Interviewer: What chemical problem does this site pose?

Designer: A binder must fit a cleft lined with zinc-binding histidines, satisfy exposed backbone edges and accommodate charged patches nearby. The target is the peptidase M12B domain of a zinc metalloproteinase/disintegrin from Protobothrops flavoviridis. Every structure and outcome here is computed, not measured.

Interviewer: The target sequence is: RYIELAIVVDHGMYKKYNHDSDKIKVRVHQMVNHINEMYRPLNIAITLSLLQIWSNKDLITVKSASNVTLNLFGNWRETVLLKRRSHDCAHLLTDINFTGNIIGLAYKQGMCNPKLSVGLVQDYSSNVFVVAVIMTHELGHNLGMEHDEEKNGKKCNCKTCIMSPAISDPPAQLFSDCSKNDYHTFLTNRNPQCILNAP

The starting 91-residue minibinder is: VTDEDGNEFYDPLADLPGADERSARKRALMEAQREAFLAELRRTGGAYQRSFKRRLPESELEKMGPEARAAYEKALARNLYKVDDLEEYEQ

The predicted pose of the binder on its target:
């Protein structure tokens, strides 16, 4: 399976990195390399198909209410970005501090959906691997993965796995068996056609 | 490259052979699957957003009493936002 990922970097991020687009590009490529390493056991290859840096201005209102921001981003992605260049999924990389201790948000099972194939990722740490884990987690939701948490009779409570509800220290590098099963269920149930082809 | 809004835009795949054909095919696949996605949303009662959260430092967690710690862990696990309304998706 192949995911053509668009990454959008907001204006707050651009200012955070002193208006240095090259530094942002290096950081984004490093993130994608880490994401690929974490997805290799699932036979998923991630390609950066598009990098949009809002170097002049944000094209949505980035709000600390993450649910509002995700909806605005999904609408913008469908009506603007997807028409400009095709891609399978789009993630907003932002400097904002979301309310509720949220560092990432995504639509579950949204992969290949024009509006719902989106996620938000806070540039939470100077350590690029930590941010890559956040994006890997949100991509996991887009691919139909649930959180690794204790449920009635389920043995999916892994606090040190990528799909744990909260980031661990050190950050997790592996998907649980539950995450792998959720992904395969998503493939069977939704048959997401956009990720079947090589880039 | 700078787009019409003055923002920077990089298409690393633009130079690969067949880039326009891949883009057209992906748009067609997404359009072909749109009705299936809507049908699934109707079956499941809507779209769901999932959050990923940061933890408090261990030094802060150690200051909590058992009830506060349990409430914190329960709140940490609660991260489901249901988008109940198919109209929101269709708009």
């Amino acid at each position: 399976r192949y995911i053509e990922l668009a990454i959008v970097v907001d204006h707050g991020m651009y200012k955070k990195y002193n208006h240095d687009s090259d530094k942002i590009k290096v950081r984004v490529h490093q993130m994608v390399n880490h994401i690929n390493e974490m997805y290799r056991p699932l036979n998923i290859a991630i390609t950066l198909s598009l990098l949009q840096i809002w170097s002049n201005k944000d094209l949505i209102t980035v709000k600390s209410a993450s649910n509002v921001t995700l909806n605005l981003f999904g609408n913008w992605r469908e009506t603007v970005l997807l028409k400009r260049r095709s891609h399978d999924c789009a993630h907003l990389l932002t400097d904002i501090n979301f309310t509720g201790n949220i560092i990432g948000l995504a639509y579950k099972q949204g992969m290949c959906n024009p509006k719902l194939s989106v996620g938000l990722v806070q540039d939470y740490s100077s350590n690029v691997f930590v941010v890559a884990v956040i994006m890997t987690h949100e991509l996991g939701h887009n691919l139909g993965m649930e959180h690794d948490e204790e449920k009635n009779g389920k043995k999916c409570n892994c606090k040190t796995c990528i799909m744990s509800p909260a980031i661990s220290d050190p950050p997790a590098q592996l998907f649980s068996d539950c995450s792998k099963n959720d992904y395969h269920t998503f493939l069977t149930n939704r048959n997401p056609q956009c990720i079947l082809n090589a880039p | 490259v700078t787009d019409e809004d003055g923002n920077e835009f990089y298409d690393p795949l633009a130079d690969l052979p067949g880039a326009d054909e891949r883009s057209a095919r992906k748009r067609a696949l997404m359009e072909a699957q749109r009705e299936a996605f809507l049908a699934e949303l109707r079956r499941t009662g809507g779209a769901y957003q999932r959050s990923f959260k940061r933890r408090l430092p261990e030094s802060e967690l150690e200051k909590m009493g058992p009830e506060a710690r349990a409430a914190y862990e329960k709140a940490l696990a609660r991260n489901l936002y249901k988008v109940d309304d198919l109209e929101e998706y269709e708009q």

What does P12F do?

Designer: Binder Pro12, in a loop, touches target Leu48. The substitution is predicted to be helpful and enters the baseline. Phenylalanine reaches target His29 and Leu48 through Leu51, and its backbone hydrogen-bonds with Ser49. The broader contact may help, as may the amide hydrogen that proline lacks.

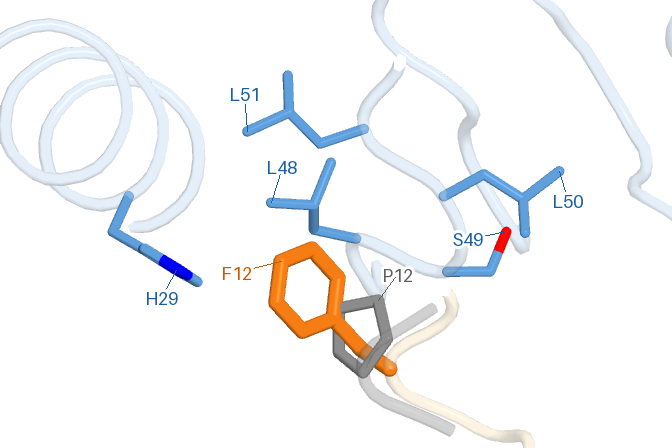
P12F, old side chain gray and new orange, with target His29 and Leu48 through Leu51 in blue. Each close-up shows one of several predicted models, with close polar atoms joined by dashes; the text counts only contacts that most of the models share.

Interviewer: And F37H, in the first helix?

Designer: Phe37 rests against target Cys112 and Asn113. The change is predicted to be harmless, but is not kept. Histidine hydrogen-bonds to target Asn113 and the Gln109 backbone, perhaps only offsetting lost packing.

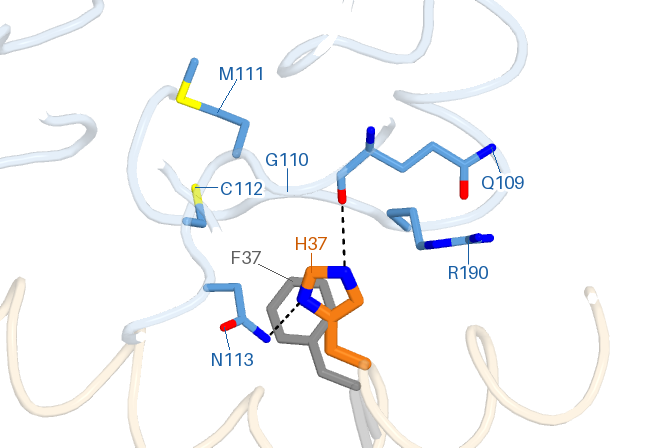
F37H beside target Gln109, Cys112 and Asn113.

Interviewer: What about E4M/F12S/R27I/N79F?

Designer: Binder Glu4 grazes target Arg84, Phe12 covers the His29 patch, Arg27 bonds to the Leu82 backbone, and Asn79 has no steady partner. The prediction is level, so the baseline stays. Ser12 keeps the backbone pairing and adds hydrogen bonds, while Ile27 meets target Leu82 and Ser86, possibly compensating for the lost ring.

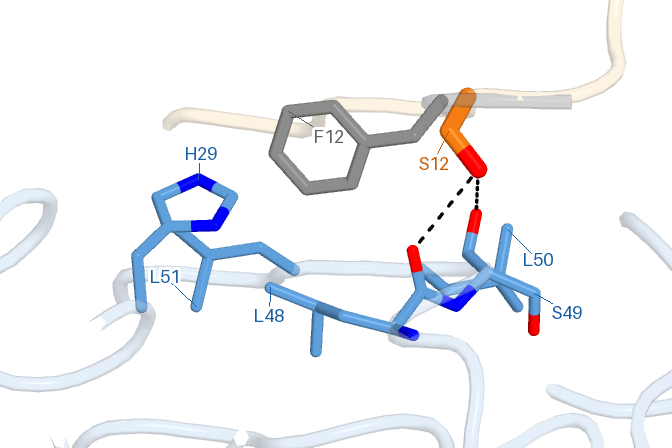
F12S beside target His29, Leu48 and Ser49.

Interviewer: How does D5L/F12Y/R22Y/F52T fare?

Designer: Asp5 touches target Asn56 and Leu59, Phe12 holds its patch, and Arg22 pairs with target Glu4. Phe52, on the strand in the cleft, fills a pocket including target Ile134 and His137. The computed result is neutral, and nothing is kept. Thr52 retains its backbone bonds and trades some packing for hydrogen bonds to target His137 and Glu138, plausibly an even exchange.

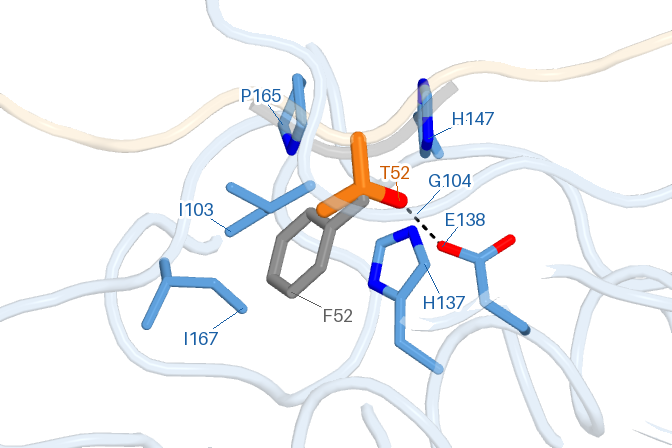
F52T among target Ile103, His137 and Glu138.

Interviewer: And R22Y/S23E/Q33L/Y81T?

Designer: Arg22, Ser23 and Gln33 engage target Glu4, Ser86 and the Asn191 and Gln193 backbones respectively; Tyr81 has no lasting contact. This variant ties in the prediction and is set aside. Glu23 gains a salt bridge to target Arg85, but the bridge at 22 and hydrogen bonds at 33 disappear, perhaps cancelling it.

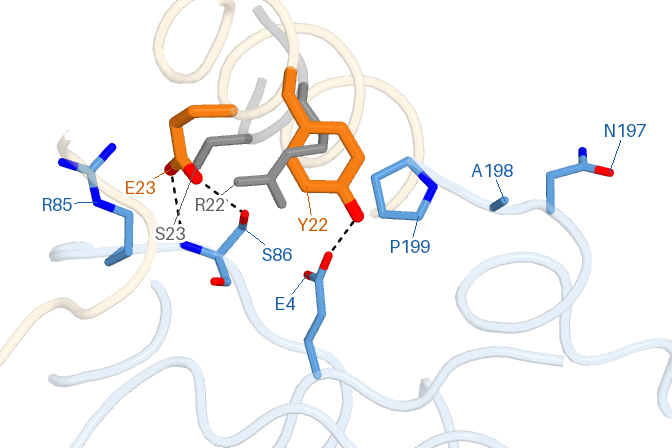
R22Y/S23E near target Glu4, Arg85 and Ser86.

Interviewer: What does F52Y do alone?

Designer: Phe52 sits among target Ile134, His137 and Ile167. The predicted effect is negligible, so phenylalanine stays. Tyrosine touches the same residues, its hydroxyl apparently finding no partner.

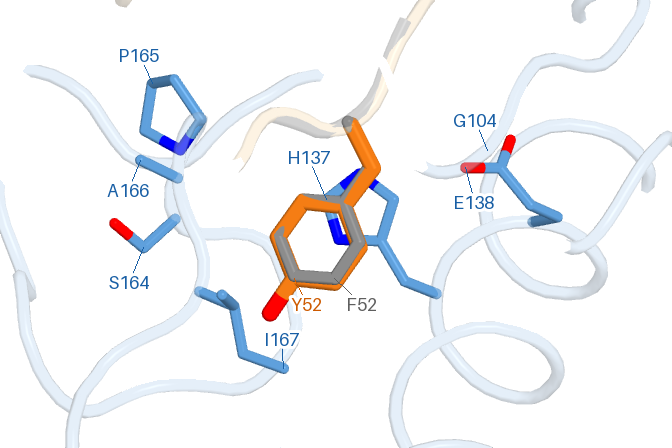
F52Y among target His137, Pro165 and Ile167.

Interviewer: And S23D/A36R/F52Y/D84L?

Designer: Ser23 bonds to target Ser86 and Phe52 occupies the pocket, while Ala36 and Asp84 lack steady contacts. This variant comes out ahead in the prediction, and all four substitutions carry forward. Asp23 keeps Ser86 and meets target Arg85, a suitable neighbor for an acid. Arg36 reaches the target's Arg190 backbone. Since F52Y alone is neutral, the others probably contribute, but none is isolated.

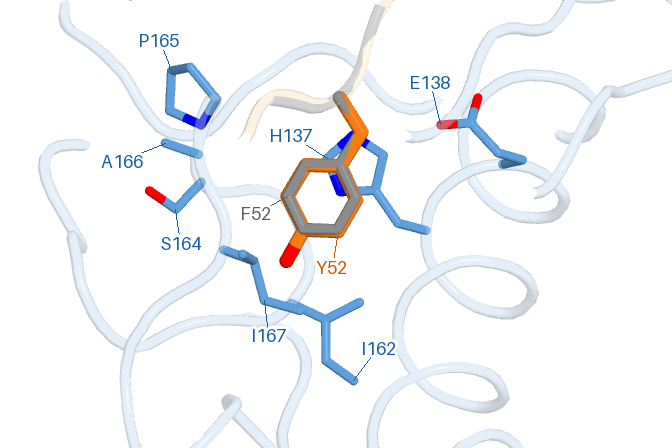
F52Y with target His137, Ile162 and Ser164.

Interviewer: What about M30F/F37H/L41I/L80D?

Designer: Met30 touches target Leu82, and Phe37 lies along Cys112 through Pro114; neither leucine has a steady partner. The set is computed to be slightly favorable and joins the baseline. Phe30 spans target Leu82, His87, Cys112 and Cys194, and His37 bonds to the Cys112 backbone. Ile41 and Asp80 only brush the target. Fuller packing at 30 is a plausible, unisolated cause.

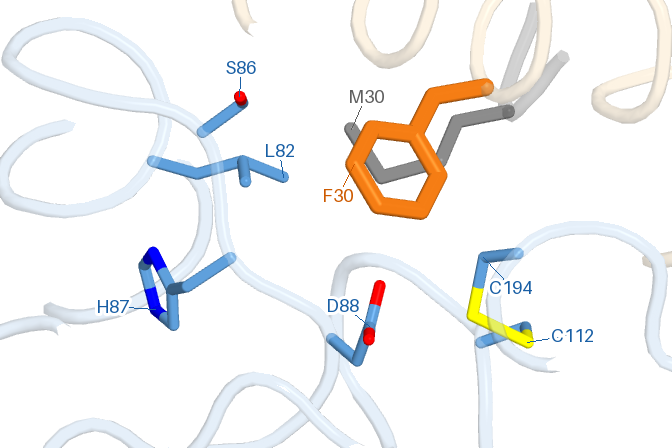
M30F among target Leu82, His87, Cys112 and Cys194.

Interviewer: Then H37Q?

Designer: His37 contacts target Cys112 and Asn113. The prediction hardly moves, and histidine stays. Glutamine bonds to target Asn113 and the Gln109 backbone, suggesting that several polar arrangements serve equally.

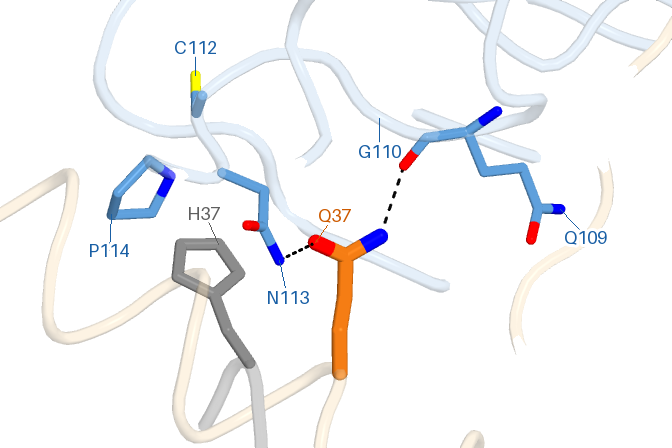
H37Q beside target Gln109, Cys112 and Asn113.

Interviewer: And R54T, just past the cleft strand?

Designer: Arg54 lies against target Asn101, Ile103 and Tyr124. The substitution is predicted to be harmful and is dropped. Threonine keeps the backbone bond to Asn101 but no longer packs against it, so arginine's reach probably matters.

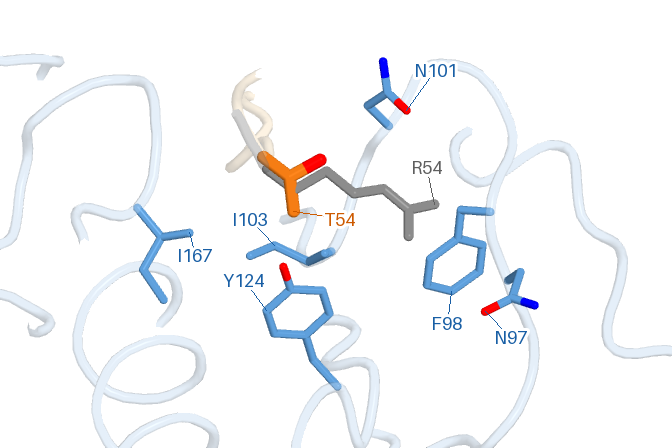
R54T near target Asn101, Ile103 and Tyr124.

Interviewer: How about Y10L/F12E/H37D/Y48A?

Designer: Tyr10 contacts target Lys25 and Leu51, Phe12 the His29 patch, His37 Cys112 and Asn113, and Tyr48 the Lys108 backbone. The variant is predicted to be harmless, leaving the baseline unchanged. Backbone bonds at 10, 12 and 48 survive, which may explain the tolerance, and Asp37 gains a salt bridge to target Arg190.

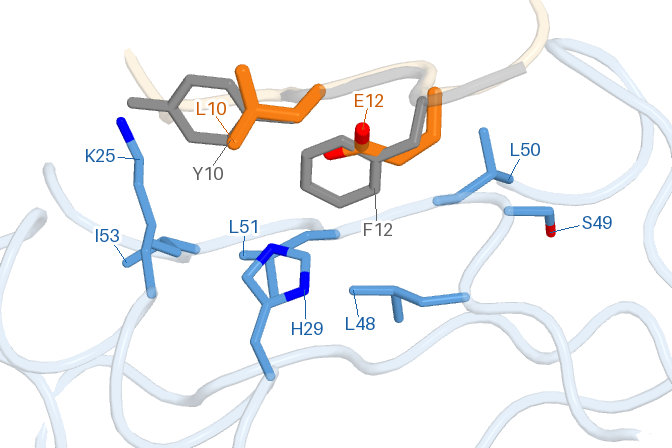
Y10L/F12E beside target Lys25, Ser49 and Leu51.

Interviewer: What happens with F12P/F30M/H37F/D80L, all starting residues?

Designer: Phe12 covers the target's His29 patch, Phe30 and His37 both touch Cys112, and Asp80 skims Ile102. The computed outcome is about even, and the baseline stands. Pro12 loses the backbone bond and Met30 retains only target Leu82. The contacts do not explain this tie, which tempers the case for either phenylalanine.

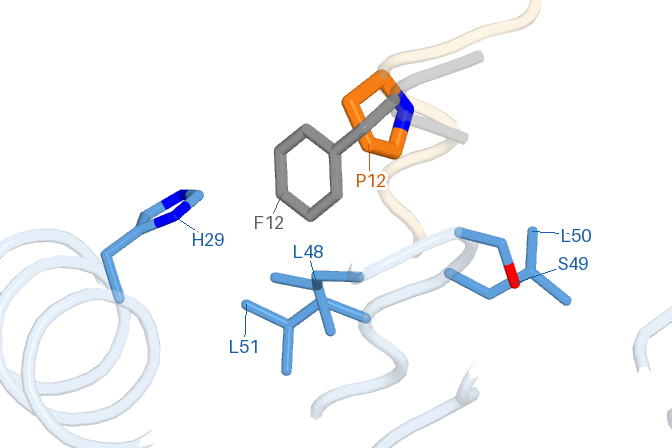
F12P beside target His29, Ser49 and Leu51.

Interviewer: And D23S/Y48A/K53A/D80E?

Designer: Asp23 pairs with target Arg85, Tyr48 bonds to the Lys108 backbone, Lys53 leans on Asn101, and Asp80 makes glancing contact. The predicted effect is negative, so none is kept. Ser23 loses the salt bridge, and Ala53 loses Asn101 while keeping backbone bonds to target Pro165 and Ile167. Either loss could contribute.

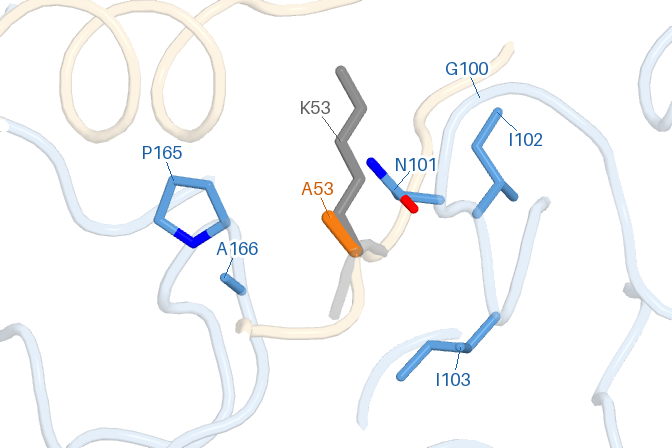
K53A near target Asn101, Pro165 and Ala166.

Interviewer: What about F30Q/R36A/H37F/I41L?

Designer: Phe30 sits between target Leu82 and Cys194, Arg36 and His37 bond to the Asn191 and Cys112 backbones, and Ile41 grazes Leu116. The variant comes out slightly behind in the prediction and is dropped. Both hydrogen bonds vanish, and Gln30 touches only target Leu82 and Pro114, perhaps loosening the helix's fit.

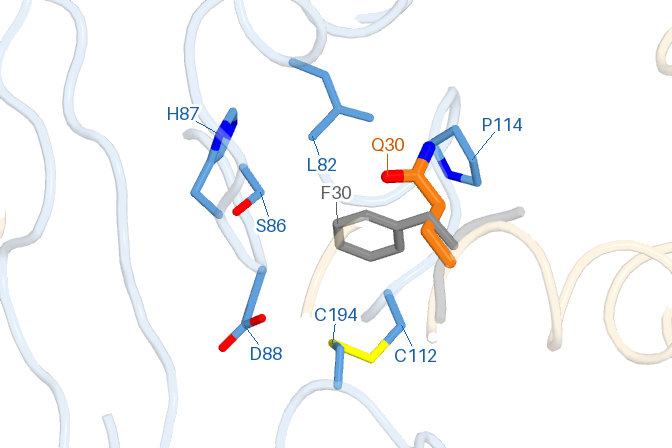
F30Q among target Leu82, Pro114 and Cys194.

Interviewer: Which design is best overall?

Designer: The one carrying P12F/S23D/M30F/A36R/F37H/L41I/F52Y/L80D/D84L. It comes out far ahead of the start in the prediction, with moderate confidence in its modelled interface.

Its sequence is: VTDEDGNEFYDFLADLPGADERDARKRALFEAQRERHLAEIRRTGGAYQRSYKRRLPESELEKMGPEARAAYEKALARNDYKVLDLEEYEQ

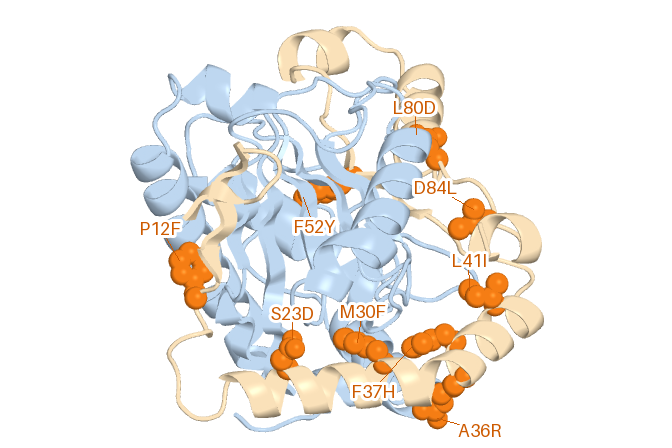
The final complex, target pale blue and binder pale orange, with side chains differing from the start as orange spheres.

Interviewer: So what does this target want from a binder?

Designer: The predictions favor backbone pairing in two places: binder positions 8 to 12 along target Ser49 to Ile53, and 48 to 54 through the cleft. Position 52 accepts phenylalanine or tyrosine, and threonine in one combination. Phenylalanine at 12 helps on its own but is replaceable alongside other changes, and 37 is permissive.

On evidence from grouped substitutions, they also favor an acid at 23 facing target Arg85, an aromatic at 30, arginine at 36 and lysine at 53, and disfavor stripping these away in combination. Their clearest warning is against shortening binder Arg54 to threonine: the long side chain beside target Asn101 is preferred.